The target is an OmpA-like domain-containing protein from the Bacteroidota/Chlorobiota group.

Target sequence: MRFIKNVRIAKGGVKYYDRVMQDGKIIANGIRFDVGKTTLKPESMGPINKIYKLMNKKPDLKFSVEGHTDSDGNDAANQTLSEGRAKVVMDKLVEMGISKDRLNSKGWGESKPIAGNDTPEGKANNRRVEFVLVK

Starting nanobody, numbered sequentially rather than by an antibody scheme: QVQLVESGGGLVQAGGSLRLSCAASGSGTSLFVFGWYRQAPGKERELVAAILLIDGFTYYADSVKGRFTISRDNAKNTVYLQMNSLKPEDTAVYYCAAFRVSTKYSYWGQGTQVTVSS

Structure prediction before any mutation:
Amino acid sequence: MRFIKNVRIAKGGVKYYDRVMQDGKIIANGIRFDVGKTTLKPESMGPINKIYKLMNKKPDLKFSVEGHTDSDGNDAANQTLSEGRAKVVMDKLVEMGISKDRLNSKGWGESKPIAGNDTPEGKANNRRVEFVLVK
Amino acid sequence: QVQLVESGGGLVQAGGSLRLSCAASGSGTSLFVFGWYRQAPGKERELVAAILLIDGFTYYADSVKGRFTISRDNAKNTVYLQMNSLKPEDTAVYYCAAFRVSTKYSYWGQGTQVTVSS
């Protein structure tokens, strides 16, 4: 029921605002990339559109777009990869019309896991983009 | 086994330019990322610029954006850092680093000194 109208989808958008106010950040696991690449997969546009709509509705919000990897591979390479992934997401939002001064980007590589790196599920949770509120 | 050799460092006046080179040699699987790092005396080594070889993505530290350009020449297996509008705070030893896919191993050059005088 993907077209159940904006009332139900708006509930999801309100949920993002609540997450920002509660947690200071939004974790967007649905933003996806091919292995070793910074090219966004098409399904990433869902979460990115939600951020775009939130930022338009709340023009005072500023975010740091923060990239994260799992622990596979070299720490320094993962740092570079996460920097690139964060920048691509930020650049997409700017391309869509968000003012550049409301966004920055940062990669953390594998240094900030939120789950174990010993299972496929944990690694998938660590491969993420966060939108961290900038005060 | 990958070996990295930097060259192109030296003394330059503020506002000047240098081009650093990092030549990679040796056998092995494809390299994944090349990075240029720098370390000033008493400071931690910092990433300056990087290039992701599979899709050509380039990254620059904020302090060098618009002044430095990383590029590569696949035929020579060489990565370059063009440094323009140099400032005294760019003074550091510059290191080339390279990394392979799916391994913790890293490869580093010996470093080349860049000194920017006012």

All structures here are computed, and every statement about binding comes from a prediction rather than a measurement.

## Mutant 1: position 32

Swapping F to D at position 32, in the nanobody's CDR1, is predicted to be neutral. In the starting design, which serves as the reference, F32 rests against target residues G36, A77 and L81, whereas D32 makes no lasting contact. A small, charged side chain is a poor substitute for a ring on a nonpolar patch, so the tolerance suggests that this contact contributes little. The reference is unchanged.

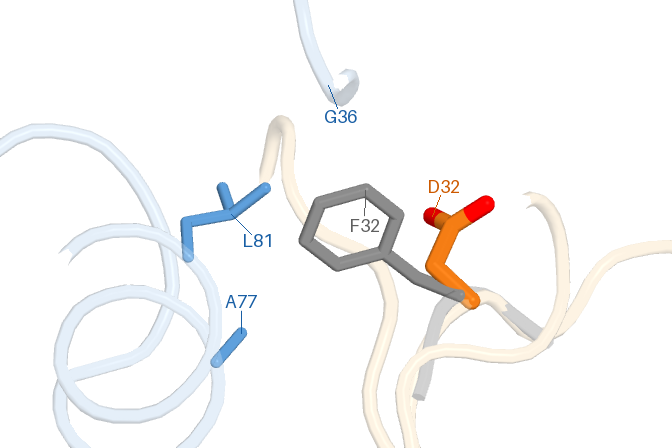
F to D at position 32 beside target G36, A77 and L81, with the old side chain in gray, the new one in orange and target residues in blue. These views use one predicted model apiece and draw its polar contacts as dashes; the text goes by what most predictions agree on, which may be fewer bonds.

## Mutant 2: positions 99 and 104

Two CDR3 swaps, F to L at position 99 and K to D at position 104, are predicted to be strongly deleterious. In the reference, F99 lies against target N74, A76 and A77. The binder's K104 hydrogen bonds to the backbone of target S71 and G73, bonds through its own backbone to N74, and forms a salt bridge with target E110.

The mutant cannot be placed on the target with confidence. Leucine lacks the broad face of the ring, and aspartate would bring a negative charge toward backbone carbonyls and a glutamate. Either could be responsible, and neither is kept.

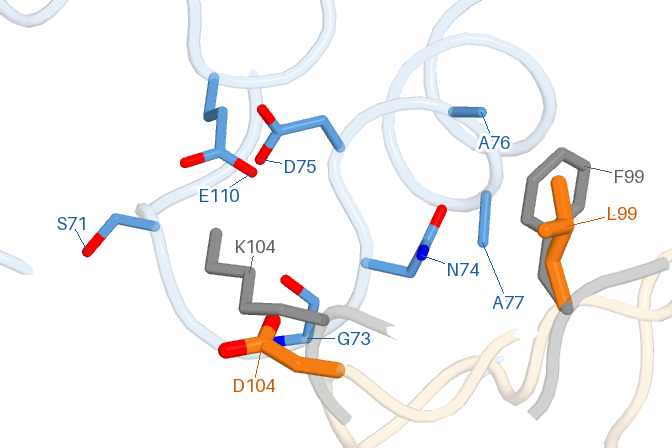
K to D at position 104 and F to L at position 99, with target S71, G73, N74, D75, A76, A77 and E110.

## Mutant 3: positions 50, 99 and 103

With A to G at position 50, F to L at position 99 and T to Q at position 103, predicted affinity falls sharply. Again no reliable binding orientation emerges. Glycine removes the methyl group with which A50, in CDR2, meets target T80. The binder's T103 bonds to target N74 backbone to backbone, which glutamine could in principle also do. The swap shared with mutant 2 draws suspicion to position 99, although it has not been isolated. The reference stands.

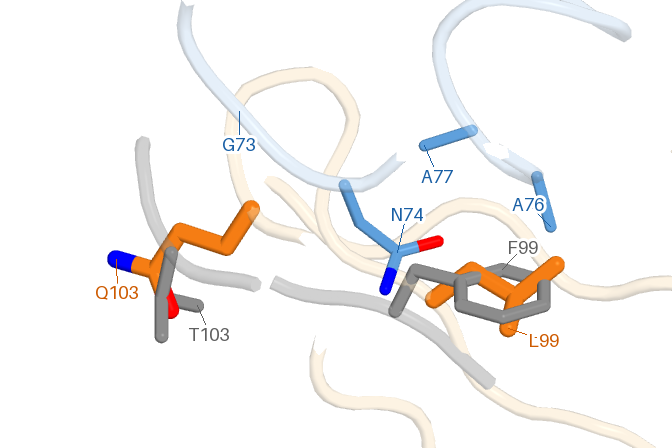
F to L at position 99 and T to Q at position 103, laid onto the reference pose, with target G73, N74, A76 and A77.

## Mutant 4: positions 33 and 102

The mutant carrying V to N at position 33 and S to R at position 102 is expected to be a stronger binder. V33, in CDR1, sits against target A77 and T80, but N33 has no persistent contact. In CDR3, S102 only grazes target G73, and the longer R102 brushes both G73 and the acidic D72.

The more substantial changes lie elsewhere. The binder's F32 leaves target G36 and A77, and its A50 leaves T80. Meanwhile the framework engages: Y37 hydrogen bonds to target D75, L47 settles against Q79, and D62 forms a salt bridge with K106. The pair seems to trade loop packing for framework contacts, though neither swap can be credited alone. This mutant becomes the reference.

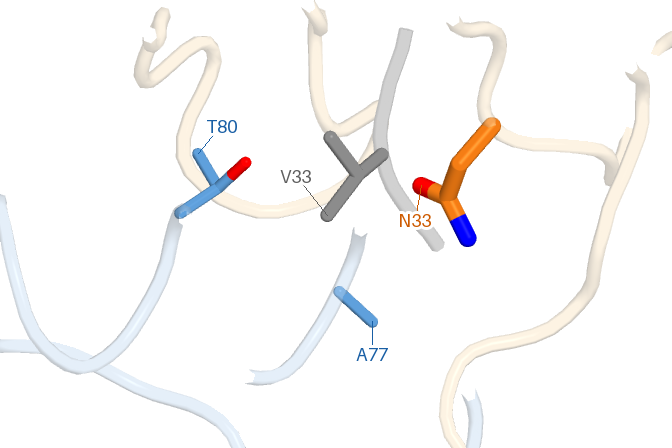
V to N at position 33, with target A77 and T80.

## Mutant 5: position 99

On its own, F to M at position 99 is predicted to weaken binding greatly. The packing of F99 on target N74, A76 and A77 gives way to a complex with no dependable pose. Methionine is hydrophobic and fairly large, but flexible. The inference is that this spot, where a target loop enters a helix, needs a rigid, flat surface over its small alanines. F99 stays.

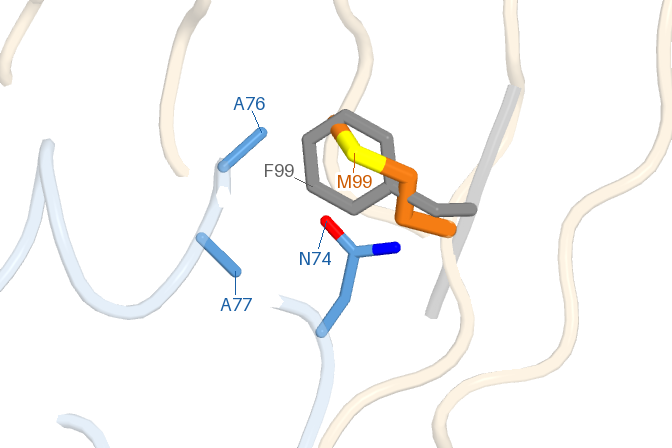
F to M at position 99, with target N74, A76 and A77.

## Mutant 6: positions 29, 54 and 58

Together, T to S at position 29, I to G at position 54 and T to R at position 58 are predicted to be beneficial. Position 29 in CDR1 and position 54 in CDR2 have no stable target contact before or after. At position 58, also in CDR2, threonine and arginine alike only skim target T80. Glycine might let CDR2 bend more comfortably, but the contacts do not explain the gain. All three swaps pass into the new reference.

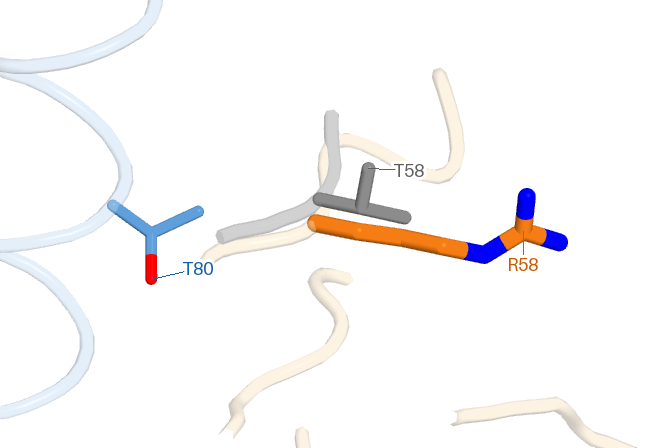
T to R at position 58, with target T80.

## Mutant 7: position 99

A single swap, F to G at position 99, ranks far worse. Glycine leaves no side chain to cover target N74, A76 and A77, and the model finds no convincing way to dock the mutant. Since neither methionine nor glycine can replace it, and both leucine mutants also lose their pose, the ring appears to be an anchor. The reference keeps it.

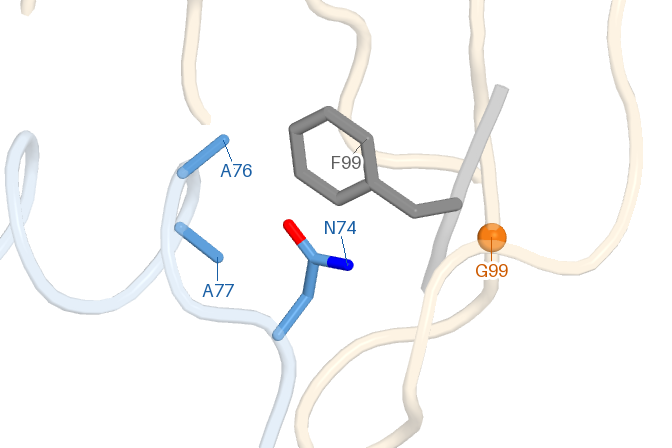
F to G at position 99, with target N74, A76 and A77.

## Mutant 8: position 53

Predicted affinity is essentially unchanged by L to I at position 53. Neither residue holds a contact with the target from this CDR2 position. Moving a branch point within a hydrophobic side chain probably matters little when nothing on the target must fit around it. The swap is not adopted.

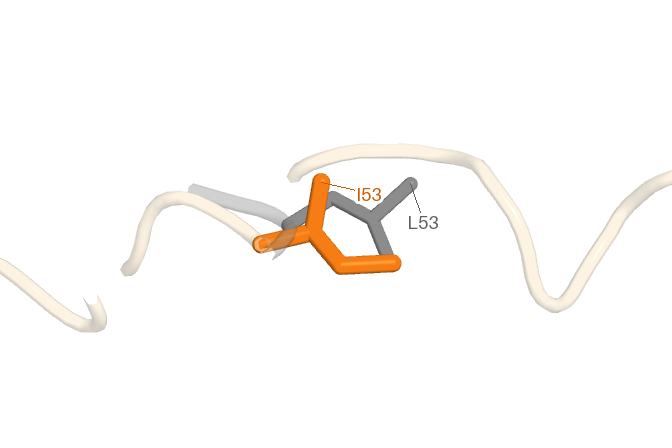
L to I at position 53, with no target residue near enough to be drawn.

## Mutant 9: positions 58, 102 and 106

Combining R to L at position 58, R to V at position 102 and S to T at position 106 is predicted to be neutral. Positions 58 and 102 keep their glancing contacts with target T80 and G73, respectively. In CDR3, T106 retains a hydroxyl and hydrogen bonds to target N74 just as S106 does. The binder's F57 loses its packing on target G84 at no evident cost. Unless opposing effects cancel, neither arginine is essential here. The reference remains that of mutant 6.

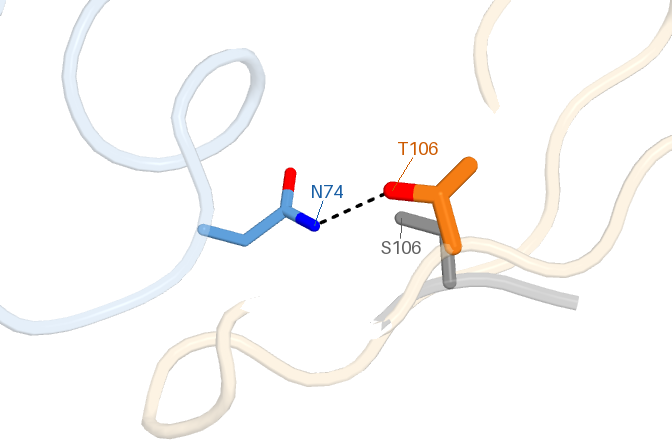
S to T at position 106, with target N74.

## Mutant 10: positions 100, 101 and 105

Three CDR3 swaps, R to K at position 100, V to I at position 101 and Y to M at position 105, give a mutant expected to be a weaker binder. Positions 100 and 105 lie at the fringe of target N74 with either residue. V101 forms a backbone hydrogen bond with target N74 and packs on A77, whereas I101 leans on G36 instead.

The binder's D55 gains a hydrogen bond to the backbone of target T38, but this does not compensate. The swaps may alter how CDR3 sits, although their separate effects are unknown. None is carried forward.

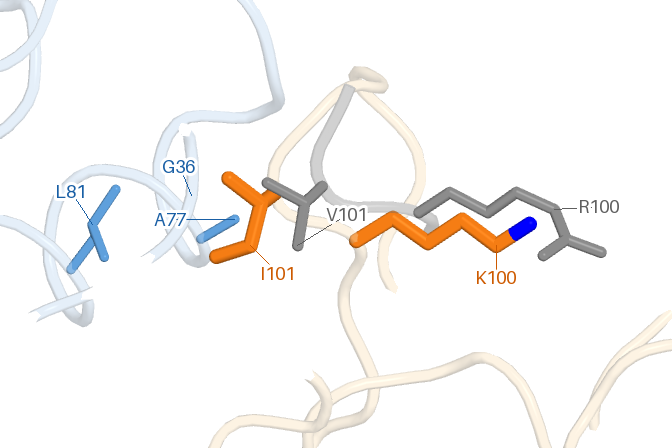
V to I at position 101 and R to K at position 100, with target G36, A77 and L81.

## Mutant 11: positions 57 and 59

Swapping F to M at position 57 and Y to R at position 59 is predicted to be strongly deleterious. In the reference, these CDR2 rings lie along a target helix, F57 against G84 and the nearby loop residue T38, and Y59 against Q79 and T80. With both replaced, the pose becomes uncertain. A glycine leaves an open patch on a helix that a ring can cover well, and flexible side chains probably fit this face less snugly. Which ring matters more is unresolved, and both are retained.

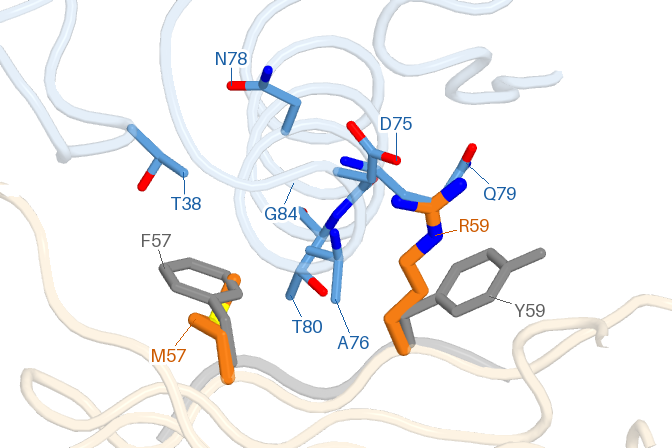
Y to R at position 59 and F to M at position 57, laid onto the reference pose, with target T38, D75, A76, N78, Q79, T80 and G84.

## Mutant 12: position 106

The swap of S to L at position 106 is predicted to strengthen binding. Serine hydrogen bonds to target N74, while leucine packs against it. Nearby, the backbone of the binder's R100 gains a hydrogen bond to N74, V101 gives up its backbone bond to N74 and its packing on A77, and K104 loses its salt bridge with target E110.

An exposed hydrogen bond competes with water, so covering N74 may be worth more than offering it a hydroxyl. The same V101 contacts disappear in mutant 10, so their loss alone is unlikely to explain that result. This mutant is the new reference.

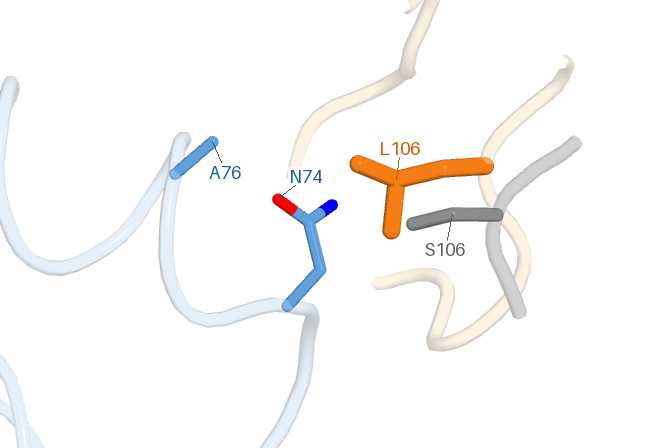
S to L at position 106, with target N74 and A76.

## Mutant 13: positions 33 and 103

Predicted affinity falls steeply with N to I at position 33 and T to S at position 103. I33 packs on target A77 and T80, as the original valine does. S103 keeps the backbone-to-backbone bond with target N74 but lacks a further hydrogen bond that T103 makes to it.

The binder's R102 gains packing on target V35, yet its Y37 loses target D75 and A76, and its L47 loses Q79. This partly reverses mutant 4, suggesting that hydrophobic packing at position 33 competes with the framework contacts. The reference is unchanged.

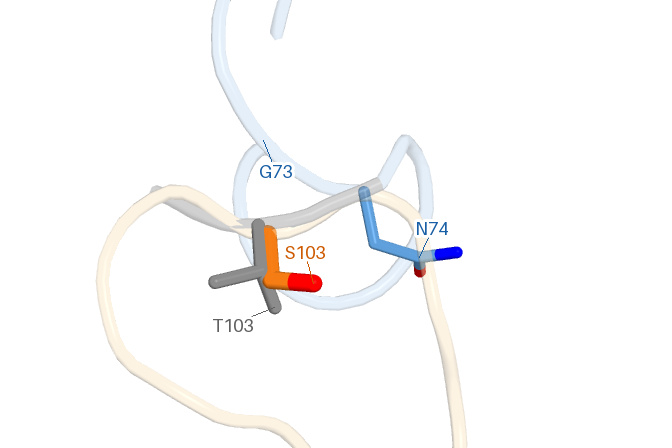
T to S at position 103, with target G73 and N74.

## Mutant 14: positions 31, 33 and 103

This mutant combines L to I at position 31, N to I at position 33 and T to S at position 103, and it ranks far worse than the reference. Position 31, in CDR1, has no lasting contact either way, while I33 and S103 behave as in mutant 13. The binder's F32 returns to target G36, A77 and L81, but Y37 again loses target D75 and A76, and L47 loses A76. Restored CDR1 packing apparently cannot make up for what is lost, and the swaps are discarded.

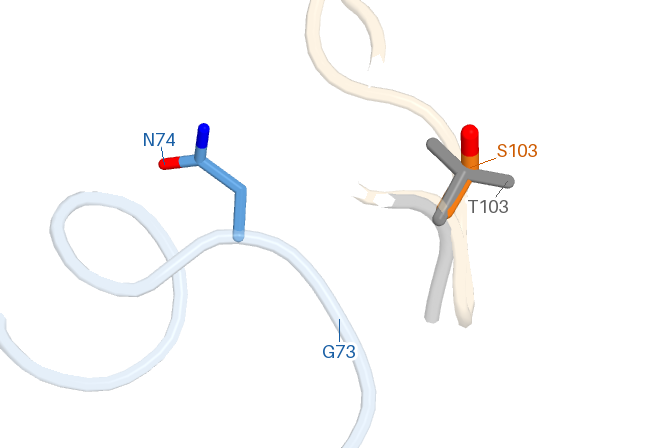
T to S at position 103, with target G73 and N74.

## Mutant 15: positions 32 and 33

With F to D at position 32 and N to I at position 33, the mutant is expected to be a much weaker binder. Neither F32 nor D32 holds a target contact here, and I33 packs on target T80. The pose shifts: the binder's F99 leaves target A76, and R100 and T103 lose backbone bonds to N74.

D32 is tolerated in mutant 1, albeit in a different background, and I33 is common to mutants 13, 14 and 15. Isoleucine is therefore the likelier cause, though it is never tested alone. The reference stands.

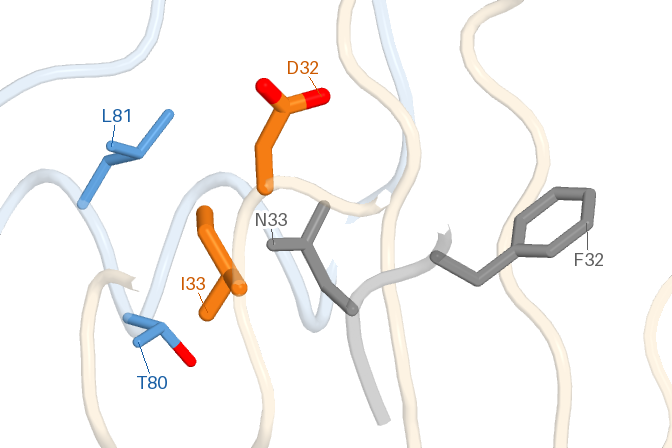
N to I at position 33 and F to D at position 32, with target T80 and L81.

## What the predictions favor

The best design is mutant 12, which carries S29, N33, G54, R58, R102 and L106. It ranks far better than the start, and its predicted interface is of moderate confidence.

Final sequence: QVQLVESGGGLVQAGGSLRLSCAASGSGSSLFNFGWYRQAPGKERELVAAILLGDGFRYYADSVKGRFTISRDNAKNTVYLQMNSLKPEDTAVYYCAAFRVRTKYLYWGQGTQVTVSS

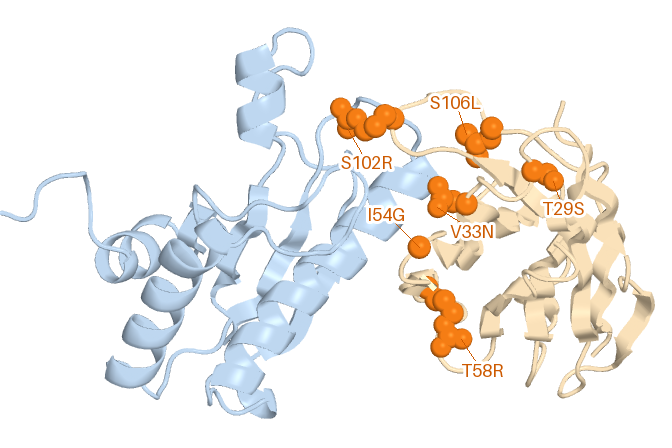
The whole final complex, with the target in pale blue, the binder in pale orange and the side chains that differ from the start as orange spheres.

The predictions favor a binder that grips the target loop around N74 and lies along the following helix. The clearest requirement is the phenylalanine at binder position 99, over target N74, A76 and A77. Leucine is preferred to serine at position 106, while the backbones of R100 and T103 bond to N74 and K104 bonds to the backbone of target S71 and G73. Along the helix, the rings of F57 and Y59 are favored at least as a pair, with A50 and L52 adding nonpolar packing around target T80.

The framework also contributes. Y37 hydrogen bonds to target D75, L47 covers A76 and Q79, and D62 and K65 pair with target K106 and E83, respectively. These contacts accompany a polar N33 that stays clear of the target. Positions 32, 53, 58 and 102 appear more permissive.

The predictions argue against replacing the rings at 99, or at 57 and 59 together, and probably against isoleucine at 33, whose added packing comes with losses at the framework or around target N74.